Designing a nanobody against a bacterial DUF2442 domain-containing protein

Target sequence: MSSLRLEDKIRLEKFWIIGGYLHIKTTSGKIIKRHKSISPKLENATKAQLLNFEILGSGIGIHWPDLDEDLSAVFLIYPERFSMPQKKAS

Starting nanobody (VHH) sequence: EVQLVESGGGLVQAGESLRLSCAASGSSGRIFEMGWYRQPPGKQREGVAAIDSRGRTIYAESVKGRFAISKANAKNTVYLQMNSLRPEDTAVYYCKVDTYFDEYWGQGTQVTVSS

This is the structural model for those sequences.
């Protein structure tokens, strides 16, 4: 279902954090929970840093100014489909 | 307002490689995500690859292992390295840039892979 990853109208309507879990309500009404460990920067953050977030523009993602981290709505819903940048081997 | 300039398309033989690039210019805020989409003849546009501000990548299953997306942050440029091209990769390829506020699309560049 490749269209859901790149072109979907997935937008964040509401975002909140409880007990290390990110809660996402999309504008389509879907509610998803994700543990903060989906991002090393969030996992290693202090509580104050983690709670200091901004929902971007039309709801395309979340920005954490203190962590310089961005997570897209699509990433929050389908984190398992993303790959980290490859390090140079050898 | 962001302007997107795509380049690198063309006609190649099956098995060959192409490298697409897309340079974003203008002032509209920080870039959040950049990606590539394609529209094969007679088919709907489909996502190919995307890269976010932290370098996380996602690929369509049909191109995994053959295509690689990368970016040059200092130039606000995204690249798509397309290796082992097949006739079914023939399409108009579009660059998309999502800023913190808006989305922008390139004009498209034709890629044609002949057998």
């Amino acid at each position: 279902m490749s269209s859901l990853r790149l072109e979907d109208k997935i937008r964040l309507e509401k975002f909140w954090i409880i007990g290390g879990y990110l809660h996402i309500k999309t504008t389509s009404g879907k509610i998803i929970k994700r543990h903060k460990s989906i991002s090393p920067k969030l996992e290693n953050a202090t509580k104050a840093q983690l709670l200091n977030f901004e929902i971007l523009g039309s709801g395309i993602g979340i920005h954490w100014p203190d962590l310089d981290e961005d997570l897209s709505a699509v990433f929050l819903i389908y984190p398992e489909r993303f790959s980290m940048p490859q390090k140079k081997a050898s | 307002e962001v302007q997107l300039v795509e380049s690198g398309g063309g006609l190649v033989q099956a098995g060959e490689s192409l490298r697409l690039s897309c340079a974003a210019s203008g002032s509209s805020g920080r870039i959040f995500e950049m990606g590539w989409y394609r529209q094969p003849p007679g088919k709907q546009r489909e996502g190919v690859a995307a890269i976010d501000s932290r370098g996380r990548t996602i690929y369509a299953e049909s191109v995994k292992g053959r295509f690689a997306i990368s970016k040059a942050n200092a130039k606000n440029t995204v690249y798509l390295q397309m290796n082992s091209l097949r006739p079914e990769d023939t399409a108009v390829y579009y660059c998309k840039v999502d800023t913190y506020f808006d989305e922008y699309w390139g004009q498209g560049t034709q890629v044609t892979v002949s057998s």

The site combines a strand surface on the target (L56, I60, G61, H63 and S72), an acidic run (D68, E69 and D70), and a neighboring patch around F75 and R81 through P85. Residues are numbered sequentially along each chain, not by an antibody scheme. None of these binders has been made or tested, so every structure and outcome is a computed prediction. Each design mutates the parent, meaning the best design so far, and is compared with it.

1. Would I58P, in the binder's CDR2, count as an affinity-maturing mutation? Result: No, it is predicted to erode affinity sharply. Binder I58 rests against target R81 and F82, and with proline the complex cannot be modelled reliably. Proline shortens the hydrophobic side chain and constrains the backbone, which may also disturb the hydrogen bond from neighboring T57 to target S83.

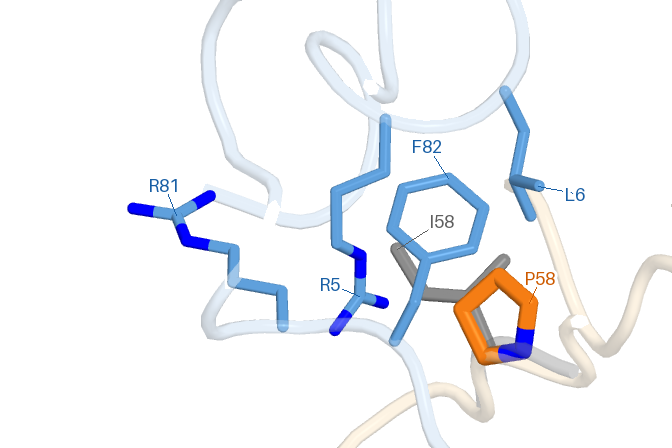
I58P laid onto the parent's pose near target R5, L6, R81 and F82, with the old side chain gray, the new one orange and target residues blue. Dashes in these pictures mark polar contacts in a single prediction; some don't hold up in repeat predictions, and the text doesn't count them.

2. Does G55E, in CDR2, improve complementarity with the target? Result: No, predicted binding is about unchanged. Binder G55 only grazes target S83 and P85, while glutamate lies against P85. There seems to be room for a flexible side chain, but the added contact brings no evident benefit, and glycine stays.

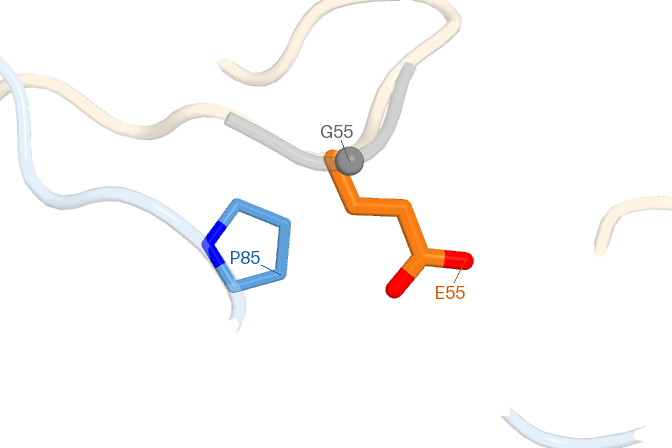
G55E beside target P85.

3. Is the R56V variant, altered in CDR2, a stronger binder than the parent? Result: No, it is predicted to be much weaker. Binder R56 forms a salt bridge with target E69, hydrogen-bonds to the backbone of D70, and lies along F75 and M84. The valine variant has no dependable pose. Valine cannot make those polar bonds and probably lacks the reach to cover the hydrophobic patch.

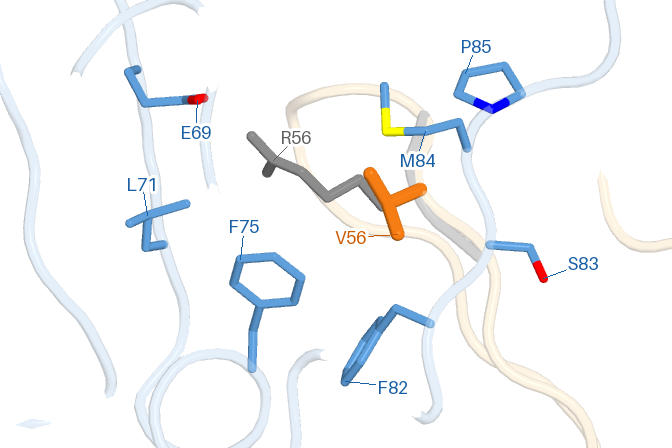
R56V laid onto the parent's pose near target E69, F75, F82 and M84.

4. Would F32R in CDR1, together with E103Q in CDR3, mature affinity? Result: No, predicted affinity falls. In the parent, binder F32 sits against target L56, I60, G61, D70 and S72, and binder E103 pairs with target R11. The variant's placement is uncertain. Putting a charge on a largely nonpolar surface and removing a salt bridge could each hurt, and this design cannot separate them.

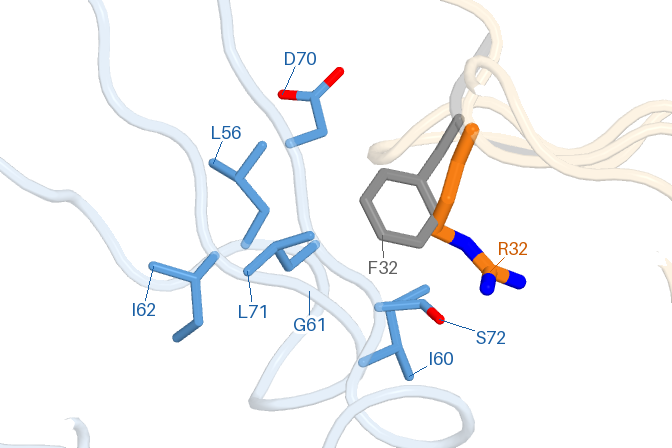
F32R near target L56, I60, G61, D70 and S72.

5. Does D52N, in CDR2, improve the fit at the interface? Result: No, modelled binding worsens greatly. Binder D52 has no persistent contact with the target, yet the asparagine variant finds no reliable pose. The contacts do not explain this. One possibility is that the aspartate helps hold CDR2 in shape.

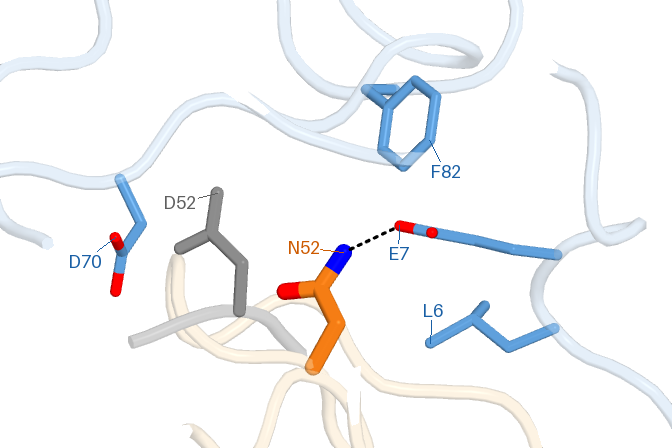
D52N with target L6, E7, D70 and F82.

6. Is the G55T variant a stronger binder than the parent? Result: No, it is predicted to be weaker. Binder G55 has only its glancing contact with target S83 and P85 to lose, but threonine leaves the pose uncertain. Since glutamate is tolerated, the trouble may be threonine's branch next to the backbone, which could restrict the turn of the loop.

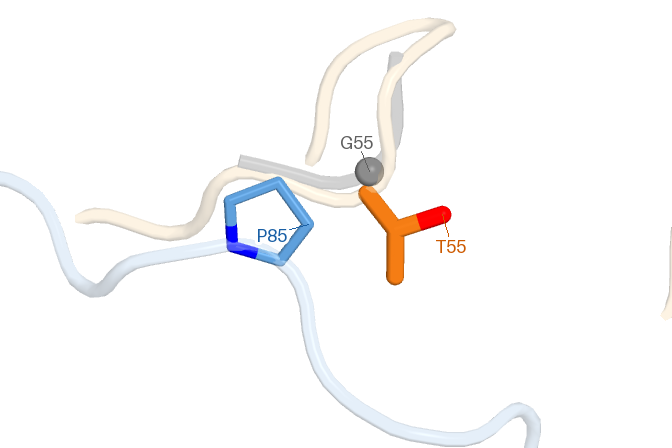
G55T beside target P85.

7. Would R30A, in CDR1, be an affinity-maturing change? Result: No, it causes a large drop in predicted affinity. Binder R30 forms a salt bridge with target D68, and the alanine variant cannot be placed with confidence. A long, positive side chain probably helps secure CDR1 to the target's acidic run.

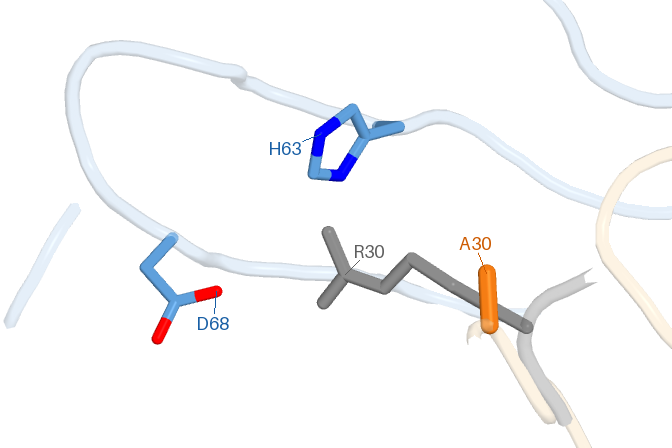
R30A near target H63 and D68.

8. Does T57R, in CDR2, improve complementarity? Result: No, predicted binding worsens. Binder T57 makes a backbone-to-backbone hydrogen bond with target S83, and no trustworthy pose emerges with arginine. Arginine has the same backbone groups, so any harm to that bond would be indirect, perhaps through crowding or a change in local shape.

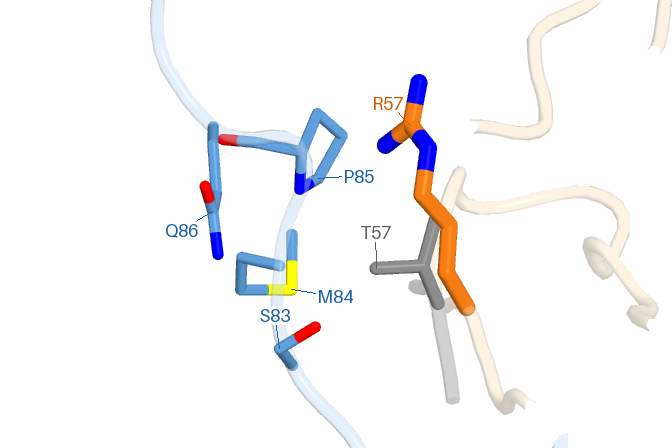
T57R near target S83, M84, P85 and Q86.

9. Does the variant with Y59M in CDR2 and Y100N in CDR3 bind more strongly than the parent? Result: No, it is expected to bind more weakly. Binder Y59 has no lasting target contact. Binder Y100, by contrast, lies against target L56, H63 and D70, hydrogen-bonds to the last two, and pairs its backbone with that of target G57. The variant's pose is unresolved. Losing the Y100 ring is the likelier cause, though neither mutation is tested alone.

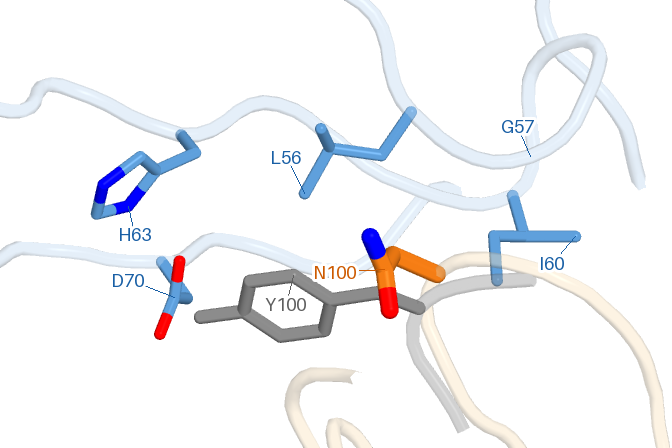
Y100N near target L56, G57, I60, H63 and D70.

10. Would E33L, in CDR1, count as affinity maturation? Result: Yes, predicted affinity rises greatly, and this design becomes the parent. Both glutamate and leucine only brush target S72, so the contacts do not account for the gain. Plausibly, a charged group at the margin of the interface is costly to shield from water, whereas leucine suits the nonpolar surroundings of binder F32.

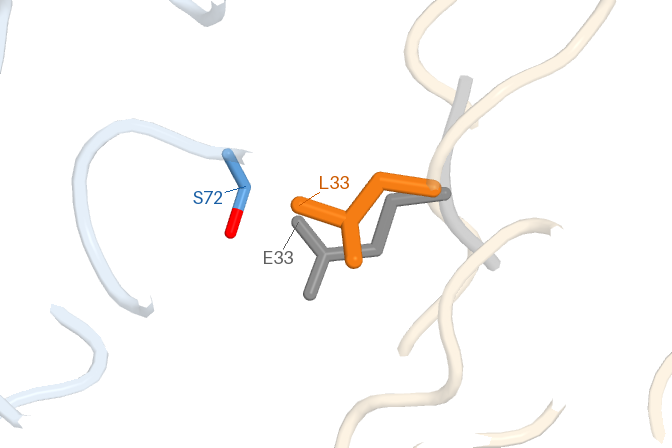
E33L beside target S72.

11. Does Y59F improve the fit to the target? Result: No, predicted binding stays about the same, and the parent is kept. In this parent, binder Y59 lightly touches target L4, as does phenylalanine, while the variant loses a contact between binder I58 and target L6. The tyrosine hydroxyl appears to contribute little.

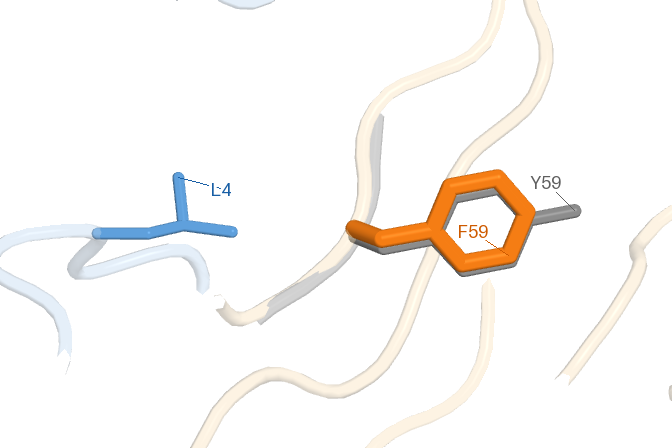
Y59F beside target L4.

12. Is the variant with G29S in CDR1 and F101R in CDR3 a stronger binder than the parent? Result: Yes, it is predicted to be stronger, and both mutations carry forward. Binder position 29 makes no sustained target contact with either residue, and position 101 only skims target G57 before and after. Elsewhere, the backbone of binder Y59 gains a hydrogen bond to target R81. Serine might steady its loop, and arginine might suit a site rich in acids, but neither can be credited separately.

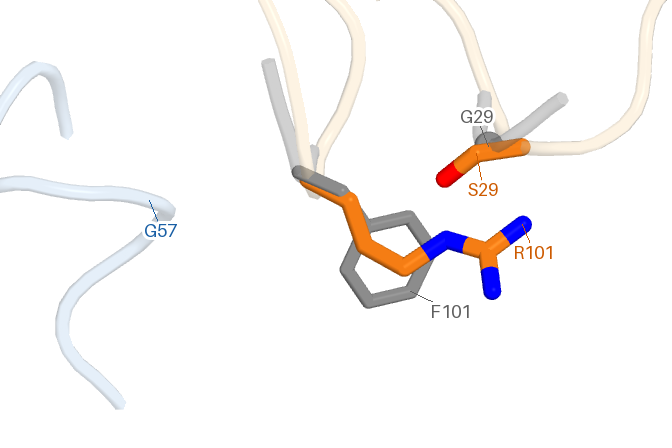
F101R and G29S, shown with target G57.

13. Would Y59W mature affinity? Result: No, it lowers predicted affinity. Tryptophan keeps the backbone hydrogen bond to target R81, and binder T57 even gains a hydrogen bond to the backbone of target S83. The contacts therefore leave the decline unexplained. Given that phenylalanine is tolerated, the larger ring may simply be harder to accommodate.

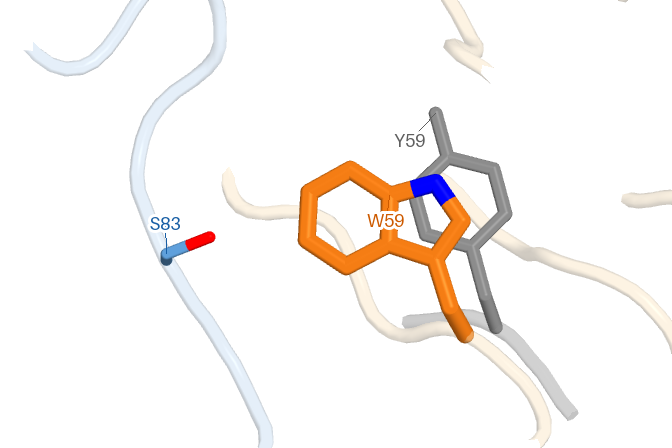
Y59W with target S83.

14. Do F32G and T57M together improve complementarity? Result: No, modelled binding worsens severely. Glycine removes the binder ring that covers target L56, I60 and G61, while methionine replaces the threonine whose backbone pairs with target S83. No convincing pose remains. The missing ring is an obvious suspect, but the earlier T57R result suggests that position 57 could share the blame.

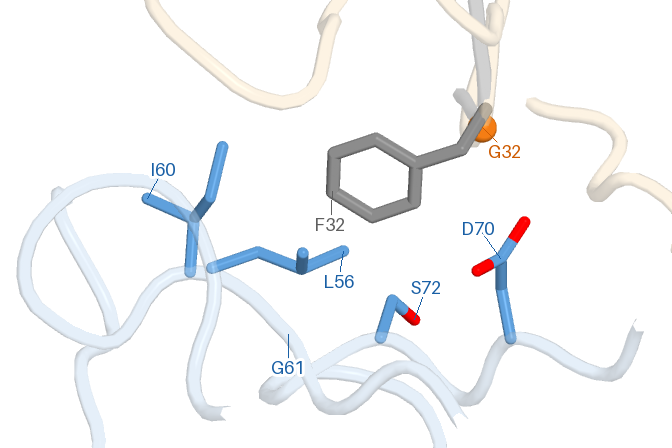
F32G near target L56, I60, G61, D70 and S72.

15. Is the R56L variant a stronger binder than the parent? Result: No, it is predicted to be weaker. Leucine keeps arginine's contacts with target F75 and M84 and adds F82 and S83, but gives up the salt bridge to E69. Binder R54 also comes to rest against target F75 and is no longer close to the like-charged K41. These apparent gains evidently fail to make up for arginine's reach or charge.

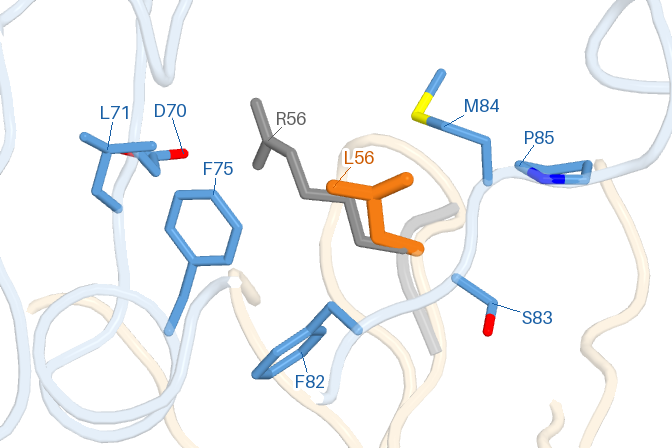
R56L near target F75, F82, S83 and M84.

16. Would D98N, in CDR3, be considered affinity-maturing? Result: Yes, predicted affinity improves, and this design is the new parent. Aspartate and asparagine both sit against target I60, and a neutral amide is probably easier to bury beside that hydrophobic residue. The gain comes despite the loss of contacts elsewhere: binder Y37 with target L6, the salt bridge from binder R56 to target E69, and the backbone bond from binder Y59 to target R81.

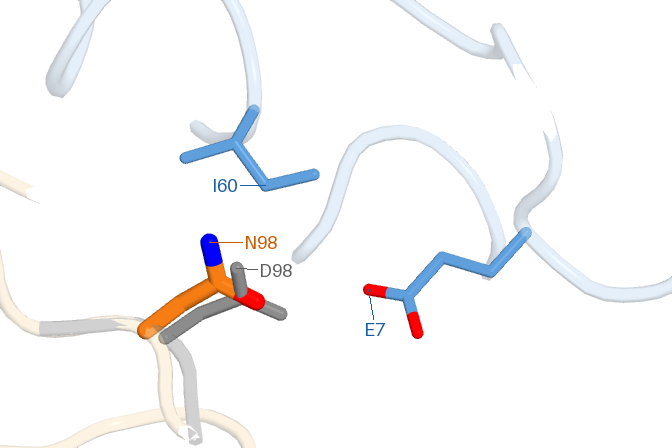
D98N near target E7 and I60.

17. Does R56I improve complementarity at the interface? Result: No, predicted binding is far worse. In this parent, binder R56 lies against target F75, F82 and M84. Isoleucine keeps only F75 and M84, and the nanobody shifts. Binder F32 picks up target L71 and binder Y100 gains a hydrogen bond to H63, but Y100 loses its backbone bond to target G57 and binder E103 loses its salt bridge to R11. Since this parent already lacks the R56 salt bridge, shape probably matters: valine and isoleucine both branch next to the backbone, and each sets its parent back more than leucine does.

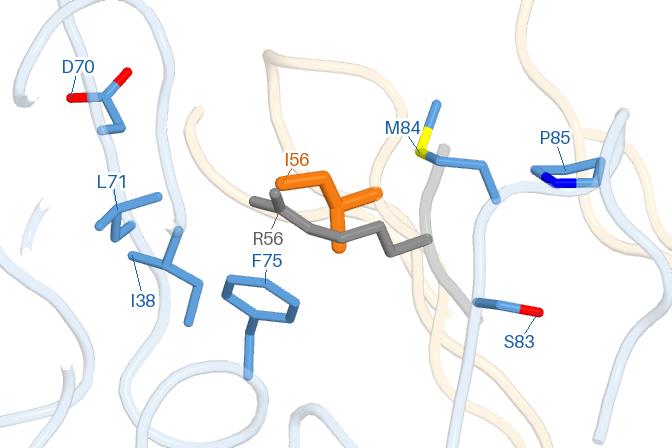
R56I near target L71, F75, S83 and M84.

18. Does the variant with S53A in CDR2 and Y100S in CDR3 bind more strongly than the parent? Result: No, it is computed to be much weaker. Both binder S53 and Y100 hydrogen-bond to target D70, and both bonds disappear. Alanine only grazes D70, while serine at 100 keeps just faint contact with target L56 and G57, giving up tyrosine's packing and backbone bond. A new contact between binder R30 and target H63 does not compensate. Either mutation could contribute to the loss.

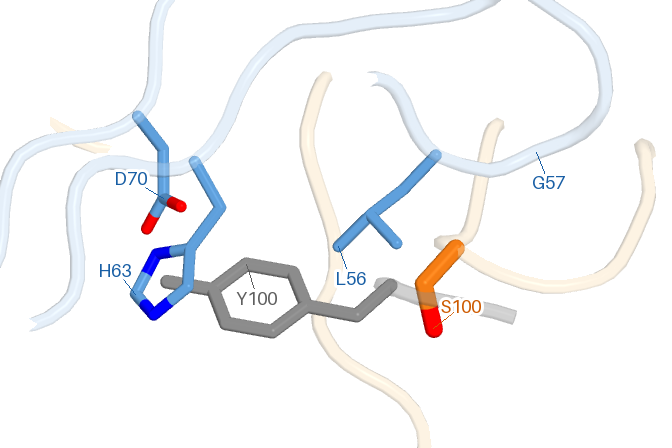
Y100S near target L56, G57, H63 and D70.

19. Would F32K be an affinity-maturing change? Result: No, predicted affinity drops steeply. Lysine replaces the binder ring that spans target L56, I60, G61, D70 and S72, and the complex no longer has a credible pose. This mutation isolates position 32 and agrees with the paired arginine and glycine designs. Even with target D70 nearby, the surface seems to need a broad hydrophobic face more than a positive charge.

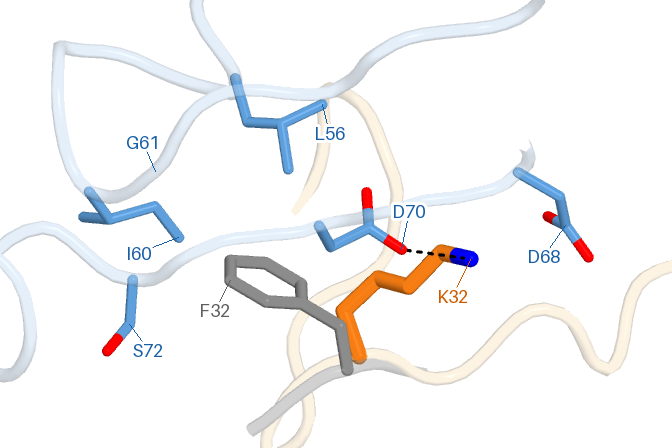
F32K near target L56, I60, G61, D68, D70 and S72.

The best design overall is design 16, which carries G29S, E33L, D98N and F101R. It is predicted to bind far better than the starting nanobody, and its interface is modelled with confidence.

Final sequence: EVQLVESGGGLVQAGESLRLSCAASGSSSRIFLMGWYRQPPGKQREGVAAIDSRGRTIYAESVKGRFAISKANAKNTVYLQMNSLRPEDTAVYYCKVNTYRDEYWGQGTQVTVSS

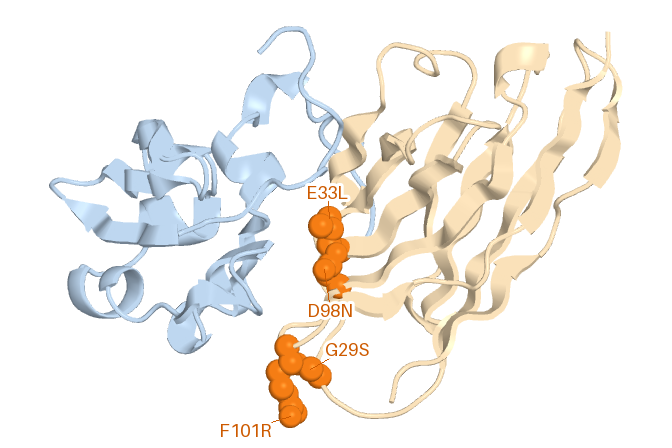
The final complex, with the target pale blue, the binder pale orange and the side chains that differ from the start as orange spheres.

For this target, the predictions favor a binder that covers the strand surface with aromatic rings. Binder F32 lies over target L56, I60 and G61, and binder Y100 joins it while hydrogen-bonding to target G57 and D70, although Y100 is only ever changed alongside another residue. Next to these rings, uncharged side chains do better than acids: leucine at binder position 33 against target S72, and asparagine at 98 against target I60. S29 and R101 are supported only as a pair.

Around the target's acidic run, the models favor positive charges and hydrogen-bond donors, with binder R30 meeting D68, R54 meeting E69 and S53 meeting D70. Of these, only R30 is tested alone. The patch around target F75, F82 and M84 prefers the long arginine at binder position 56, followed by T57 for backbone pairing with target S83 and I58 for hydrophobic contact with target L6, R81 and F82. Binder E103 adds a salt bridge to target R11.

The predictions argue against lysine at binder position 32, shorter aliphatic residues at 56, threonine at 55, arginine at 57, proline at 58 and tryptophan at 59. They also favor keeping binder D52, which shows that removing an acid helps only at certain positions, and that a residue can matter without steadily touching the target.